# Nanobody design against a SUKH-4 immunity protein

The target is a SUKH-4 immunity protein from Micromonosporaceae, or possibly one domain of it. The binder is a 115-residue nanobody (VHH).

Target sequence: MWTLHRRDDGQTIADLVVTGGNFPWLDARVQPRDGLAEFRPLFAEQLRLLDGGSDAESWDRAYGAVRNAVTLRYPEGDEAPEFILHISGDAAWWRWNDEPTDQEDD

Starting nanobody: QVQLVESGGGLVQAGGSLRLSCAASGFTFSLHEMYWYRQAPGKEREWVAAISPGTGKTEYADSVKGRFTISRDNAKNTVYLQMNSLKPEDTAVYYCYVKLAGNYWGQGTQVTVSA

The two are predicted to dock like this:
């Protein structure tokens, strides 16, 4: 079972029950724990910027805000070093890398 | 509403080339990674290629690497697959795919490679 954690203290804030996926994405049902509600505005803002056709800089900041607030862990318990995660209601979907990705513009 | 419409499939002899197109609408195309998948008769659908937004970084399945090129035109909301050195094993229905809150697929375009 994948889990979502608050970065500051490692508290588990959600269990992510995988329901399916298509490479490289996984789909899950969110089982919230104490602490998830604090981060729902960040996930909502991220999706609003995607849907609203925002510029890439605004998206990068919202993506960074999520990455700075939470960590995503593999079923075996290790942290995914890089991920894109969306949460809306009781649904989550994400992709990840086992190694930090070289994403610079060069 | 999200729409993906593939075109460009057809019959081609082995060693030939085809260029597929996928016209996208109903979402912010320039912010989303786009994918090509294919499904051969009697087989499961398999991933073929991916192209990231922004930098346009590409990834390919081993079976097509060096022969296929994915590209995108954000001004036209279109993703392409240039298929060169086609083999009979490339015969499949090719699908455009995007991951949003849901999974969205085009109707597919048939590619048939004759020996």
């Amino acid at each position: 079972m994948w889990t979502l954690h608050r970065r500051d203290d490692g508290q588990t804030i959600a269990d992510l029950v995988v329901t399916g996926g298509n490479f490289p994405w996984l789909d899950a049902r969110v089982q919230p724990r104490d602490g998830l509600a604090e981060f729902r505005p960040l996930f909502a803002e991220q999706l609003r910027l995607l849907d609203g056709g925002s510029d890439a800089e605004s998206w990068d900041r919202a993506y960074g805000a999520v990455r700075n607030a939470v960590t995503l862990r593999y079923p075996e318990g290790d942290e995914a070093p890089e991920f894109i995660l969306h949460i809306s209601g009781d649904a989550a979907w994400w992709r990840w890398n086992d190694e930090p990705t070289d994403q610079e513009d060069d | 509403q999200v729409q993906l419409v593939e075109s460009g499939g057809g019959l081609v002899q082995a060693g030939g080339s085809l260029r597929l197109s996928c016209a996208a609408s109903g979402f912010t195309f320039s912010l989303h990674e786009m994918y090509w998948y294919r499904q051969a008769p009697g087989k499961e659908r398999e991933w073929v290629a991916a192209i990231s937004p922004g930098t346009g970084k590409t990834e390919y399945a081993d079976s097509v690497k060096g022969r296929f090129t994915i590209s995108r035109d954000n001004a036209k909301n279109t993703v392409y697959l240039q298929m060169n050195s086609l083999k009979p094993e490339d015969t499949a229905v090719y699908y455009c795919y995007v991951k949003l809150a849901g999974n969205y697929w085009g109707q597919g375009t048939q590619v048939t490679v004759s020996a």

Residues are numbered sequentially along each chain, not by an antibody scheme. The site on the target includes strand residues Asn22, Trp25, Asp27, Trp93 and Arg95, loop residues Phe23, Pro24 and Gly53, and a helical stretch around Leu50. All structures and binding outcomes here are computed predictions, not measurements.

## Trial 1: Thr55→Arg

Introduce Thr55→Arg in CDR2 and predicted binding stays about the same. Neither threonine nor arginine makes a steady contact with the target, so the added charge seems to find no lasting partner. The starting nanobody remains the working design.

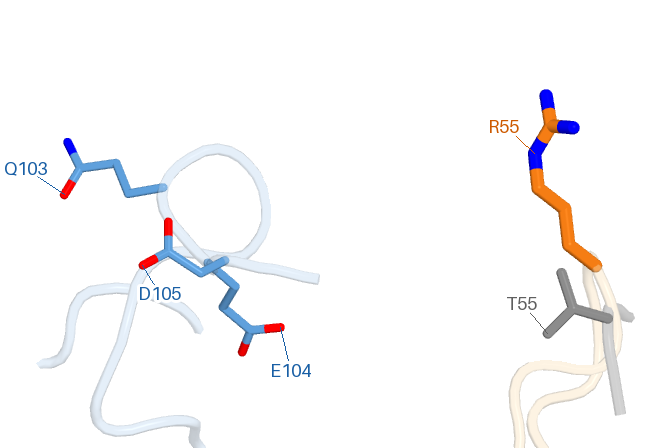
Thr55→Arg, with the old side chain in gray, the new one in orange and target Gln103, Glu104 and Asp105 in blue. Only one of the repeated predictions is pictured each time, with dashes for its possible hydrogen bonds; some don't hold up in repeat predictions, and the text doesn't count them.

## Trial 2: Asn103→Arg

In the CDR3 mutant Asn103→Arg, predicted binding is greatly diminished. The asparagine hydrogen-bonds to target Asn22 and Asp27, whereas the arginine variant cannot be placed reliably on the target. Arginine could in principle pair with that aspartate, but it may be too long for the space. The swap is dropped.

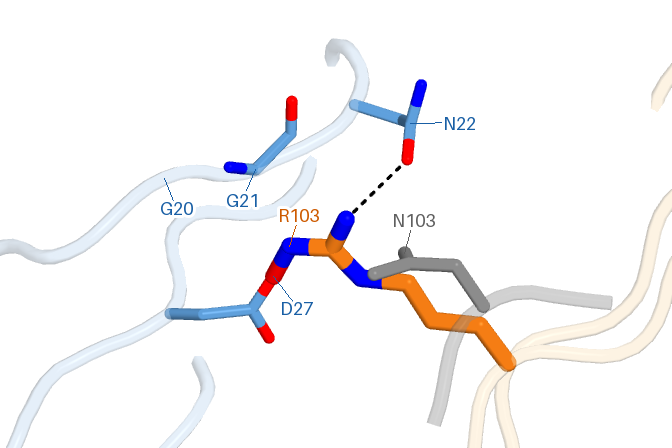
Asn103→Arg with target Gly20, Gly21, Asn22 and Asp27.

## Trial 3: Leu100→Gly and Asn103→Lys

The binder bearing Leu100→Gly and Asn103→Lys, both in CDR3, is predicted to fall far short of the working design. Before the swaps, the backbone of binder Leu100 hydrogen-bonds to target Trp93, and binder Asn103 to target Asn22 and Asp27. Afterwards no dependable binding mode emerges. Glycine may loosen the loop and lysine may fit poorly, but this trial cannot separate the effects. Neither swap is kept.

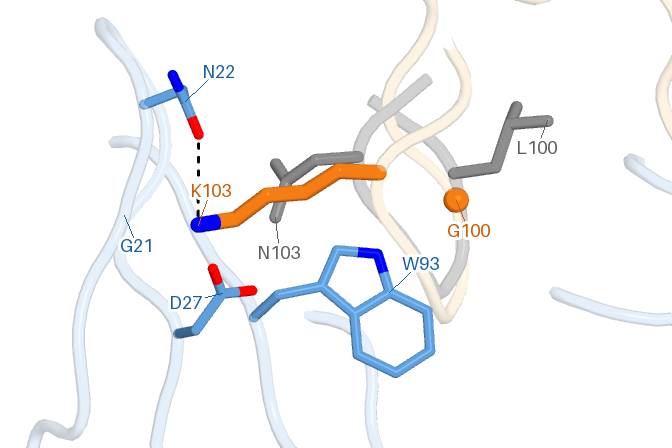
Leu100→Gly and Asn103→Lys with target Gly21, Asn22, Asp27 and Trp93.

## Trial 4: Asn103→Lys

Introduce Asn103→Lys alone and what you get is a steep decline in predicted binding. The hydrogen-bonded fit against target Asn22 and Asp27 again gives way to an uncertain complex, so lysine does the damage even without the glycine. As with arginine, a long, positive side chain appears unsuited to this spot, and the swap is dropped.

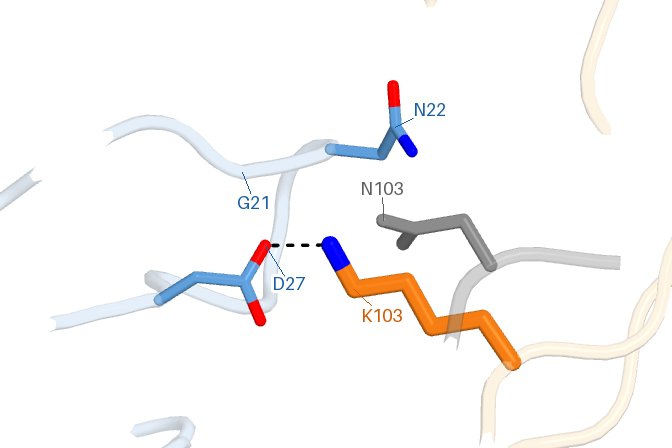
Asn103→Lys with target Gly21, Asn22 and Asp27.

## Trial 5: Tyr97→Lys

In the mutant Tyr97→Lys, at the base of CDR3, modelled binding is sharply diminished. The tyrosine rests against target Asn22, and with lysine the nanobody has no well-defined position on the target. A flexible, charged chain is probably a poor substitute for the broad ring. Tyrosine stays.

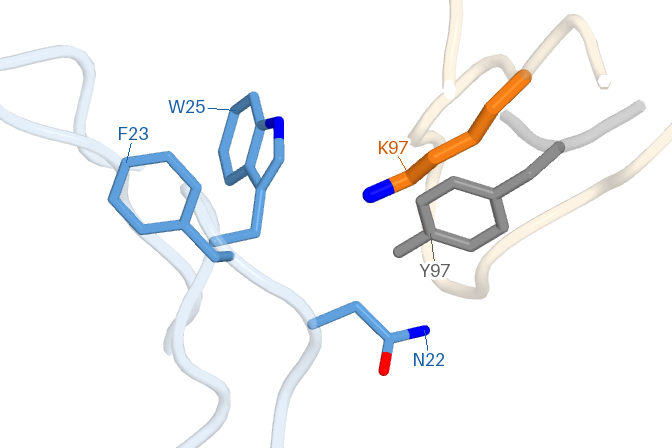
Tyr97→Lys with target Asn22, Phe23 and Trp25.

## Trial 6: Tyr97→Asn

The binder bearing Tyr97→Asn is predicted to underperform the working design by a wide margin. Asparagine is neutral and can hydrogen-bond, yet it too yields no trustworthy complex. Taken with lysine, this suggests that the ring itself matters, whether by covering target Asn22 or by supporting the nanobody's own structure. The swap is dropped.

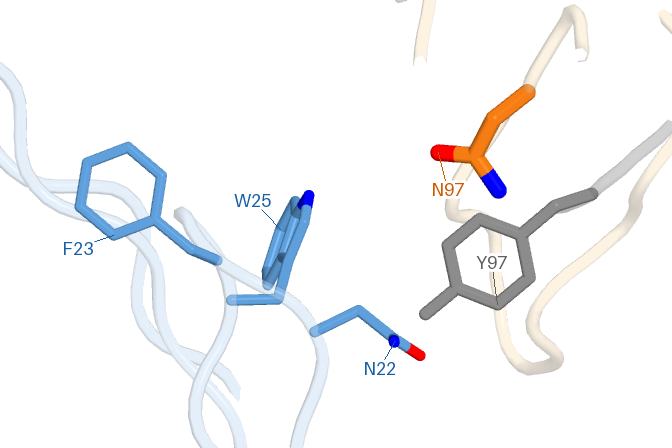
Tyr97→Asn with target Asn22, Phe23 and Trp25.

## Trial 7: Thr55→Arg and Lys99→Val

Introduce Thr55→Arg in CDR2 with Lys99→Val in CDR3 and you get a decline in predicted binding. Binder Lys99 lies against target Trp25 and Trp93 and forms a salt bridge with Asp27. Valine keeps only the Trp25 contact, while binder Arg55 just grazes target Asp106.

The nanobody also shifts. Its Leu31 moves from target Leu50 to Ala56, its Ala101 leaves target Trp93, and target Asn22 loses its hydrogen bond to binder Asn103 while engaging binder Tyr37. Since Thr55→Arg alone is neutral, Lys99→Val is the likelier cause. Neither is kept.

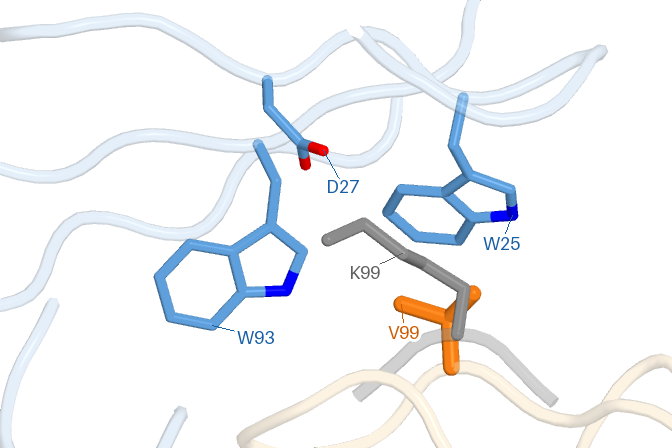
Lys99→Val with target Trp25, Asp27 and Trp93.

## Trial 8: Thr55→Lys

In the CDR2 mutant Thr55→Lys, predicted binding is preserved. Like the threonine it replaces, lysine forms no persistent contact. The target's acidic tail is nearby but may be too mobile to hold a salt bridge. The working design is unchanged.

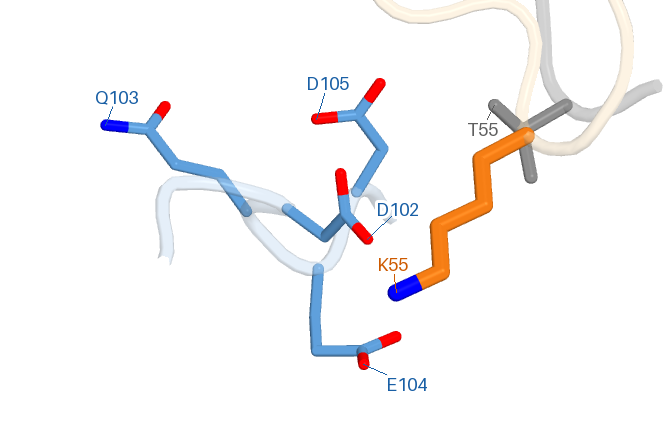
Thr55→Lys with target Asp102, Gln103, Glu104 and Asp105.

## Trial 9: Lys57→Arg

The binder bearing Lys57→Arg in CDR2 is predicted to perform like the working design. The lysine has no steady partner in this complex, and arginine only brushes target Glu82 and Asn97. Binder Leu31 loses its contact with target Leu50, and binder Tyr35 its hydrogen bond to target Arg95, at no evident net cost. Lysine stays.

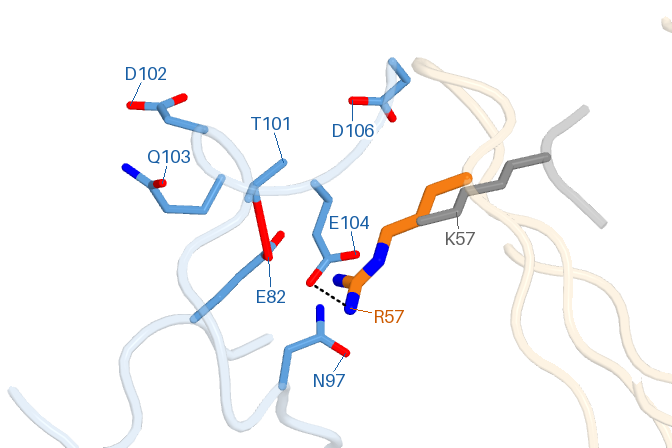
Lys57→Arg with target residues including Glu82, Asn97 and Thr101.

## Trial 10: Leu31→Thr and Lys99→Glu

Introduce Leu31→Thr in CDR1 with Lys99→Glu in CDR3 and the result is a large drop in predicted binding. In the working design the leucine touches target Leu50, and the lysine spans target Trp25, Trp93 and Asp27. The variant has no reliable placement. Repulsion between glutamate and target Asp27 is plausible, though losing the leucine may also contribute. Both swaps are dropped.

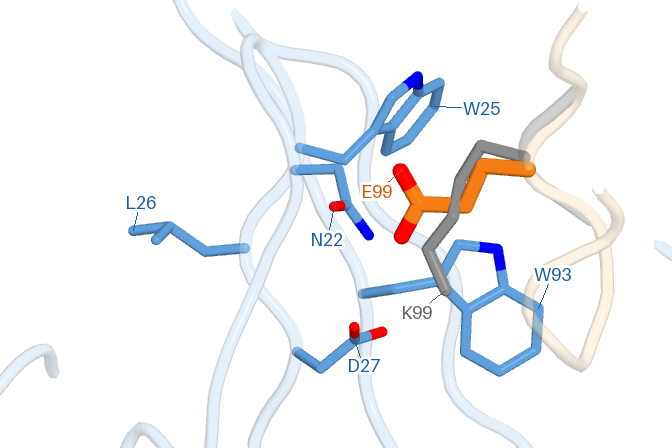
Lys99→Glu, laid onto the earlier design's pose, with target Asn22, Trp25, Asp27 and Trp93.

## Trial 11: Ala101→Met

In the CDR3 mutant Ala101→Met, computed binding is essentially unchanged. Methionine sits against target Trp93 as alanine does, so the extra bulk apparently adds little. A salt bridge appears between binder Glu59 and target Arg95 without shifting the outcome. Alanine stays.

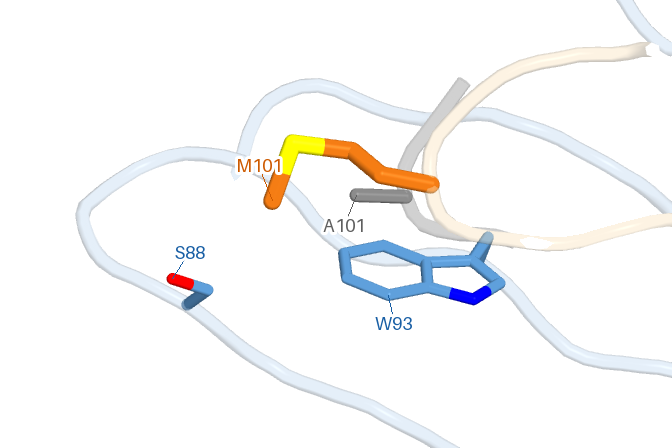
Ala101→Met with target Ser88 and Trp93.

## Trial 12: Asn103→Asp

The binder bearing Asn103→Asp in CDR3 is predicted to outperform the working design. Aspartate keeps the hydrogen bond to target Asn22 but loses the one to target Asp27, and now puts a like charge beside it. Its asparagine-like size may be why it is tolerated where arginine and lysine are not, but the contacts do not explain the gain. Asp103 joins the working design.

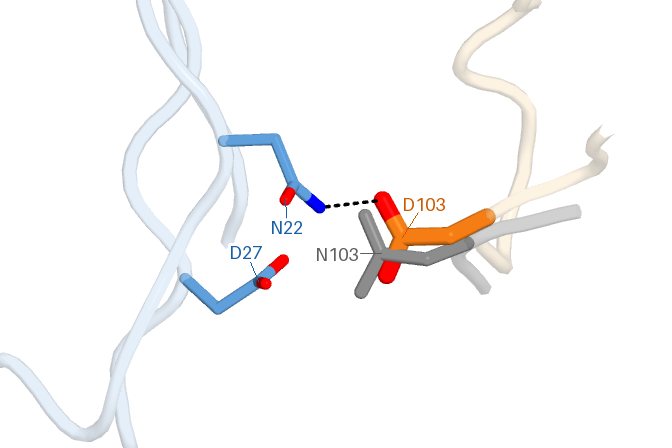
Asn103→Asp with target Asn22 and Asp27.

## Trial 13: Thr55→Tyr

Introduce Thr55→Tyr in CDR2 and there is no real shift in predicted binding. In the updated working design the threonine skims target Gln103, while tyrosine finds no stable contact. This position seems as indifferent to a ring as to a positive charge, and threonine stays.

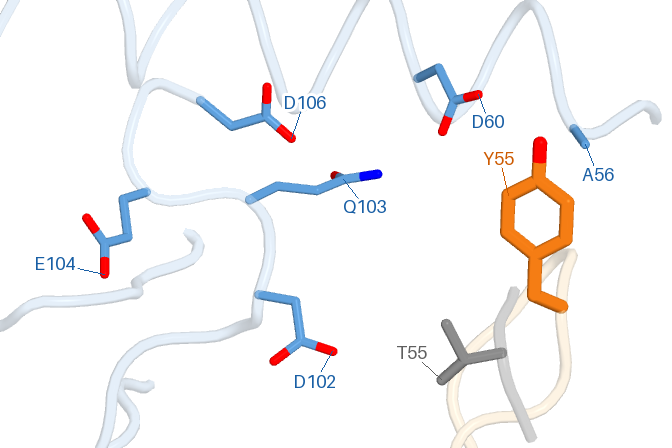
Thr55→Tyr with target residues including Ala56, Asp60 and Gln103.

## Trial 14: Glu33→Arg

In the CDR1 mutant Glu33→Arg, predicted binding is diminished. The glutamate lies along target Arg95 and forms a salt bridge with it. Arginine still touches that residue, but probably turns attraction into repulsion. Binder Tyr35 also loses its packing against target Trp25 and its hydrogen bond to Arg95, and binder Ala101 parts from target Trp93. The swap is dropped.

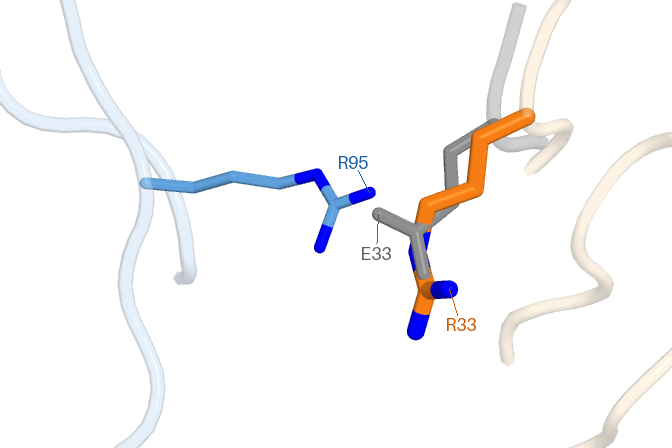
Glu33→Arg with target Arg95.

## Trial 15: Lys99→Asn

The binder bearing Lys99→Asn in CDR3 is predicted to do far worse than the working design. No convincing complex emerges, and this time the lysine is the only residue changed. Asparagine likely lacks both the hydrocarbon length to lie against target Trp25 and Trp93 and the charge to pair with target Asp27. Lysine stays.

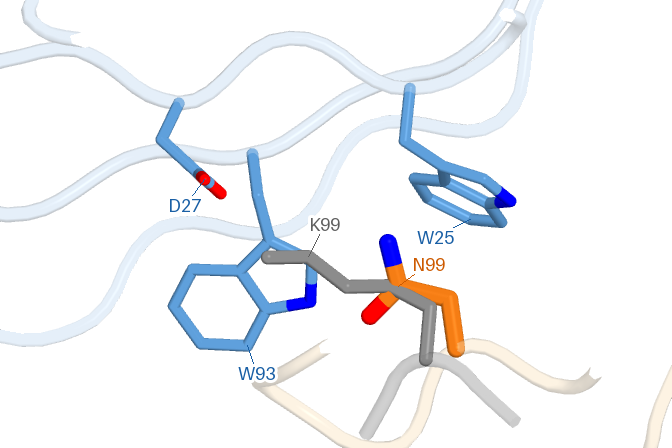
Lys99→Asn with target Trp25, Asp27 and Trp93.

## Trial 16: Leu100→Arg

Introduce Leu100→Arg in CDR3 and what you get is an improvement in predicted binding. Leucine engages the target only through a backbone hydrogen bond to Trp93. Arginine keeps that bond and adds a salt bridge to target Asp51, while binder Thr28 gains a hydrogen bond to the backbone of target Gly53. The benefit probably comes from a side chain long enough to reach a complementary charge. Arg100 is carried forward with Asp103.

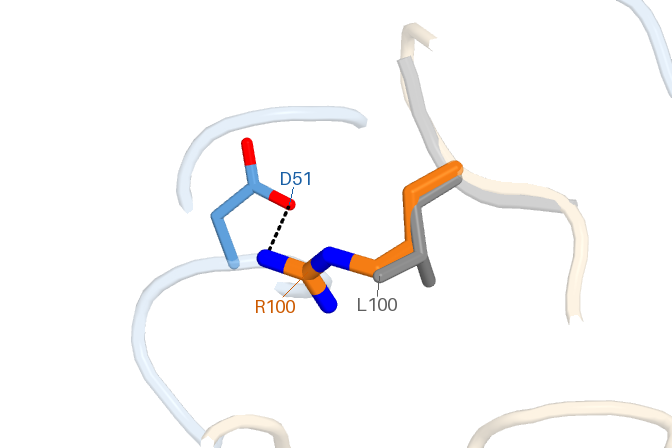
Leu100→Arg with target Asp51.

## Trial 17: Thr28→Pro and Tyr35→Leu

In the CDR1 double mutant Thr28→Pro and Tyr35→Leu, predicted binding is enhanced. Proline stays against target Gly53 but gives up threonine's hydrogen bond to its backbone. Leucine keeps tyrosine's packing against target Pro24 and Trp25, without the hydrogen bond to Trp25.

That tryptophan now hydrogen-bonds to binder Glu33. Binder Tyr37 gains a hydrogen bond to the backbone of target Asn22 and binder Trp47 meets target Pro24, while binder Leu31 loses a contact with target Ala56. The smaller leucine may let its neighbours settle closer, and proline may stiffen the loop, but neither is tested alone. Both enter the working design.

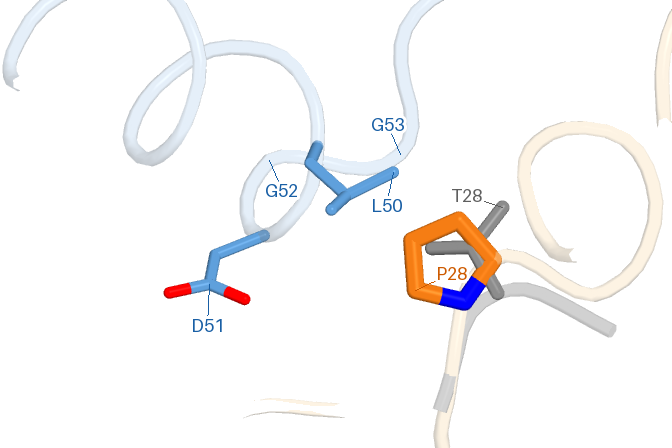
Thr28→Pro with target Leu50, Asp51, Gly52 and Gly53.

## Trial 18: Glu33→Tyr

The binder bearing Glu33→Tyr in CDR1 is predicted to underperform the working design. Tyrosine leans on target Ile84 and Arg95 but forfeits glutamate's salt bridge to Arg95 and hydrogen bond to Trp25. Binder Leu35 also stops packing against target Trp25, and binder Lys57 against target Thr101. The ring's contacts apparently cannot make up for these losses, so glutamate stays.

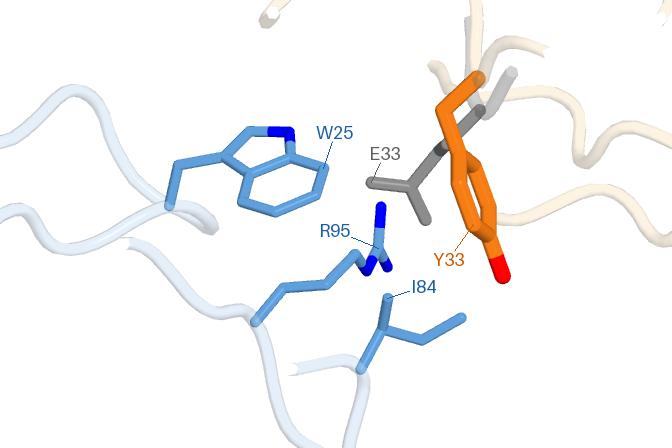
Glu33→Tyr with target Trp25, Ile84 and Arg95.

## Final design: Thr28→Pro, Tyr35→Leu, Leu100→Arg and Asn103→Asp

The best design overall is the one from trial 17. It is predicted to bind far better than the starting nanobody, and its interface is modelled with confidence.

Final sequence: QVQLVESGGGLVQAGGSLRLSCAASGFPFSLHEMLWYRQAPGKEREWVAAISPGTGKTEYADSVKGRFTISRDNAKNTVYLQMNSLKPEDTAVYYCYVKRAGDYWGQGTQVTVSA

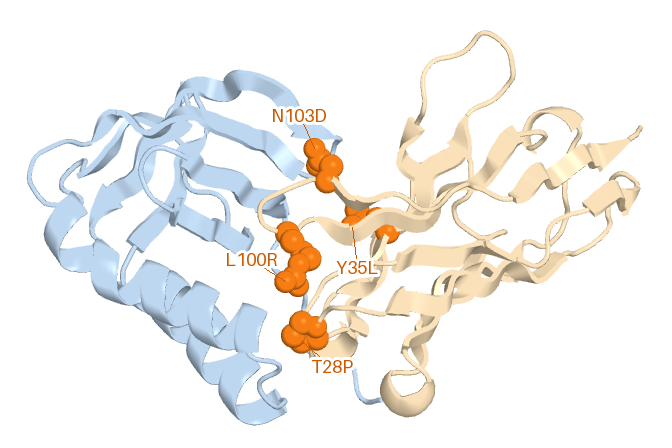
The final complex, with the target in pale blue, the binder in pale orange and side chains that differ from the start as orange spheres.

## What this target wants from a binder

In the binder's CDR3, the predictions favor long, positive side chains at two places: Lys99, which lies against target Trp25 and Trp93 and pairs with Asp27, and Arg100, which reaches target Asp51. Beside target Asn22 they favor a tyrosine ring at binder position 97 and a short hydrogen-bonding residue at 103, where aspartate is the best of those tried.

In CDR1 they favor an acidic residue at 33, facing target Arg95 and Trp25, along with binder Pro28 and Leu35 as a pair. The framework aromatics Tyr37, Trp47 and Trp105 cover the target from Asn22 to Pro24, although no trial varies them.

The predictions argue against long, positive residues at binder position 103, giving up the ring at 97, shortening or reversing the charge of the lysine at 99, and removing the acid at 33. The swaps tried singly at 55, 57 and 101 make little difference. Charge alone is an unreliable guide: beside the same target Asp27, lysine is favored at binder position 99 and strongly disfavored at 103.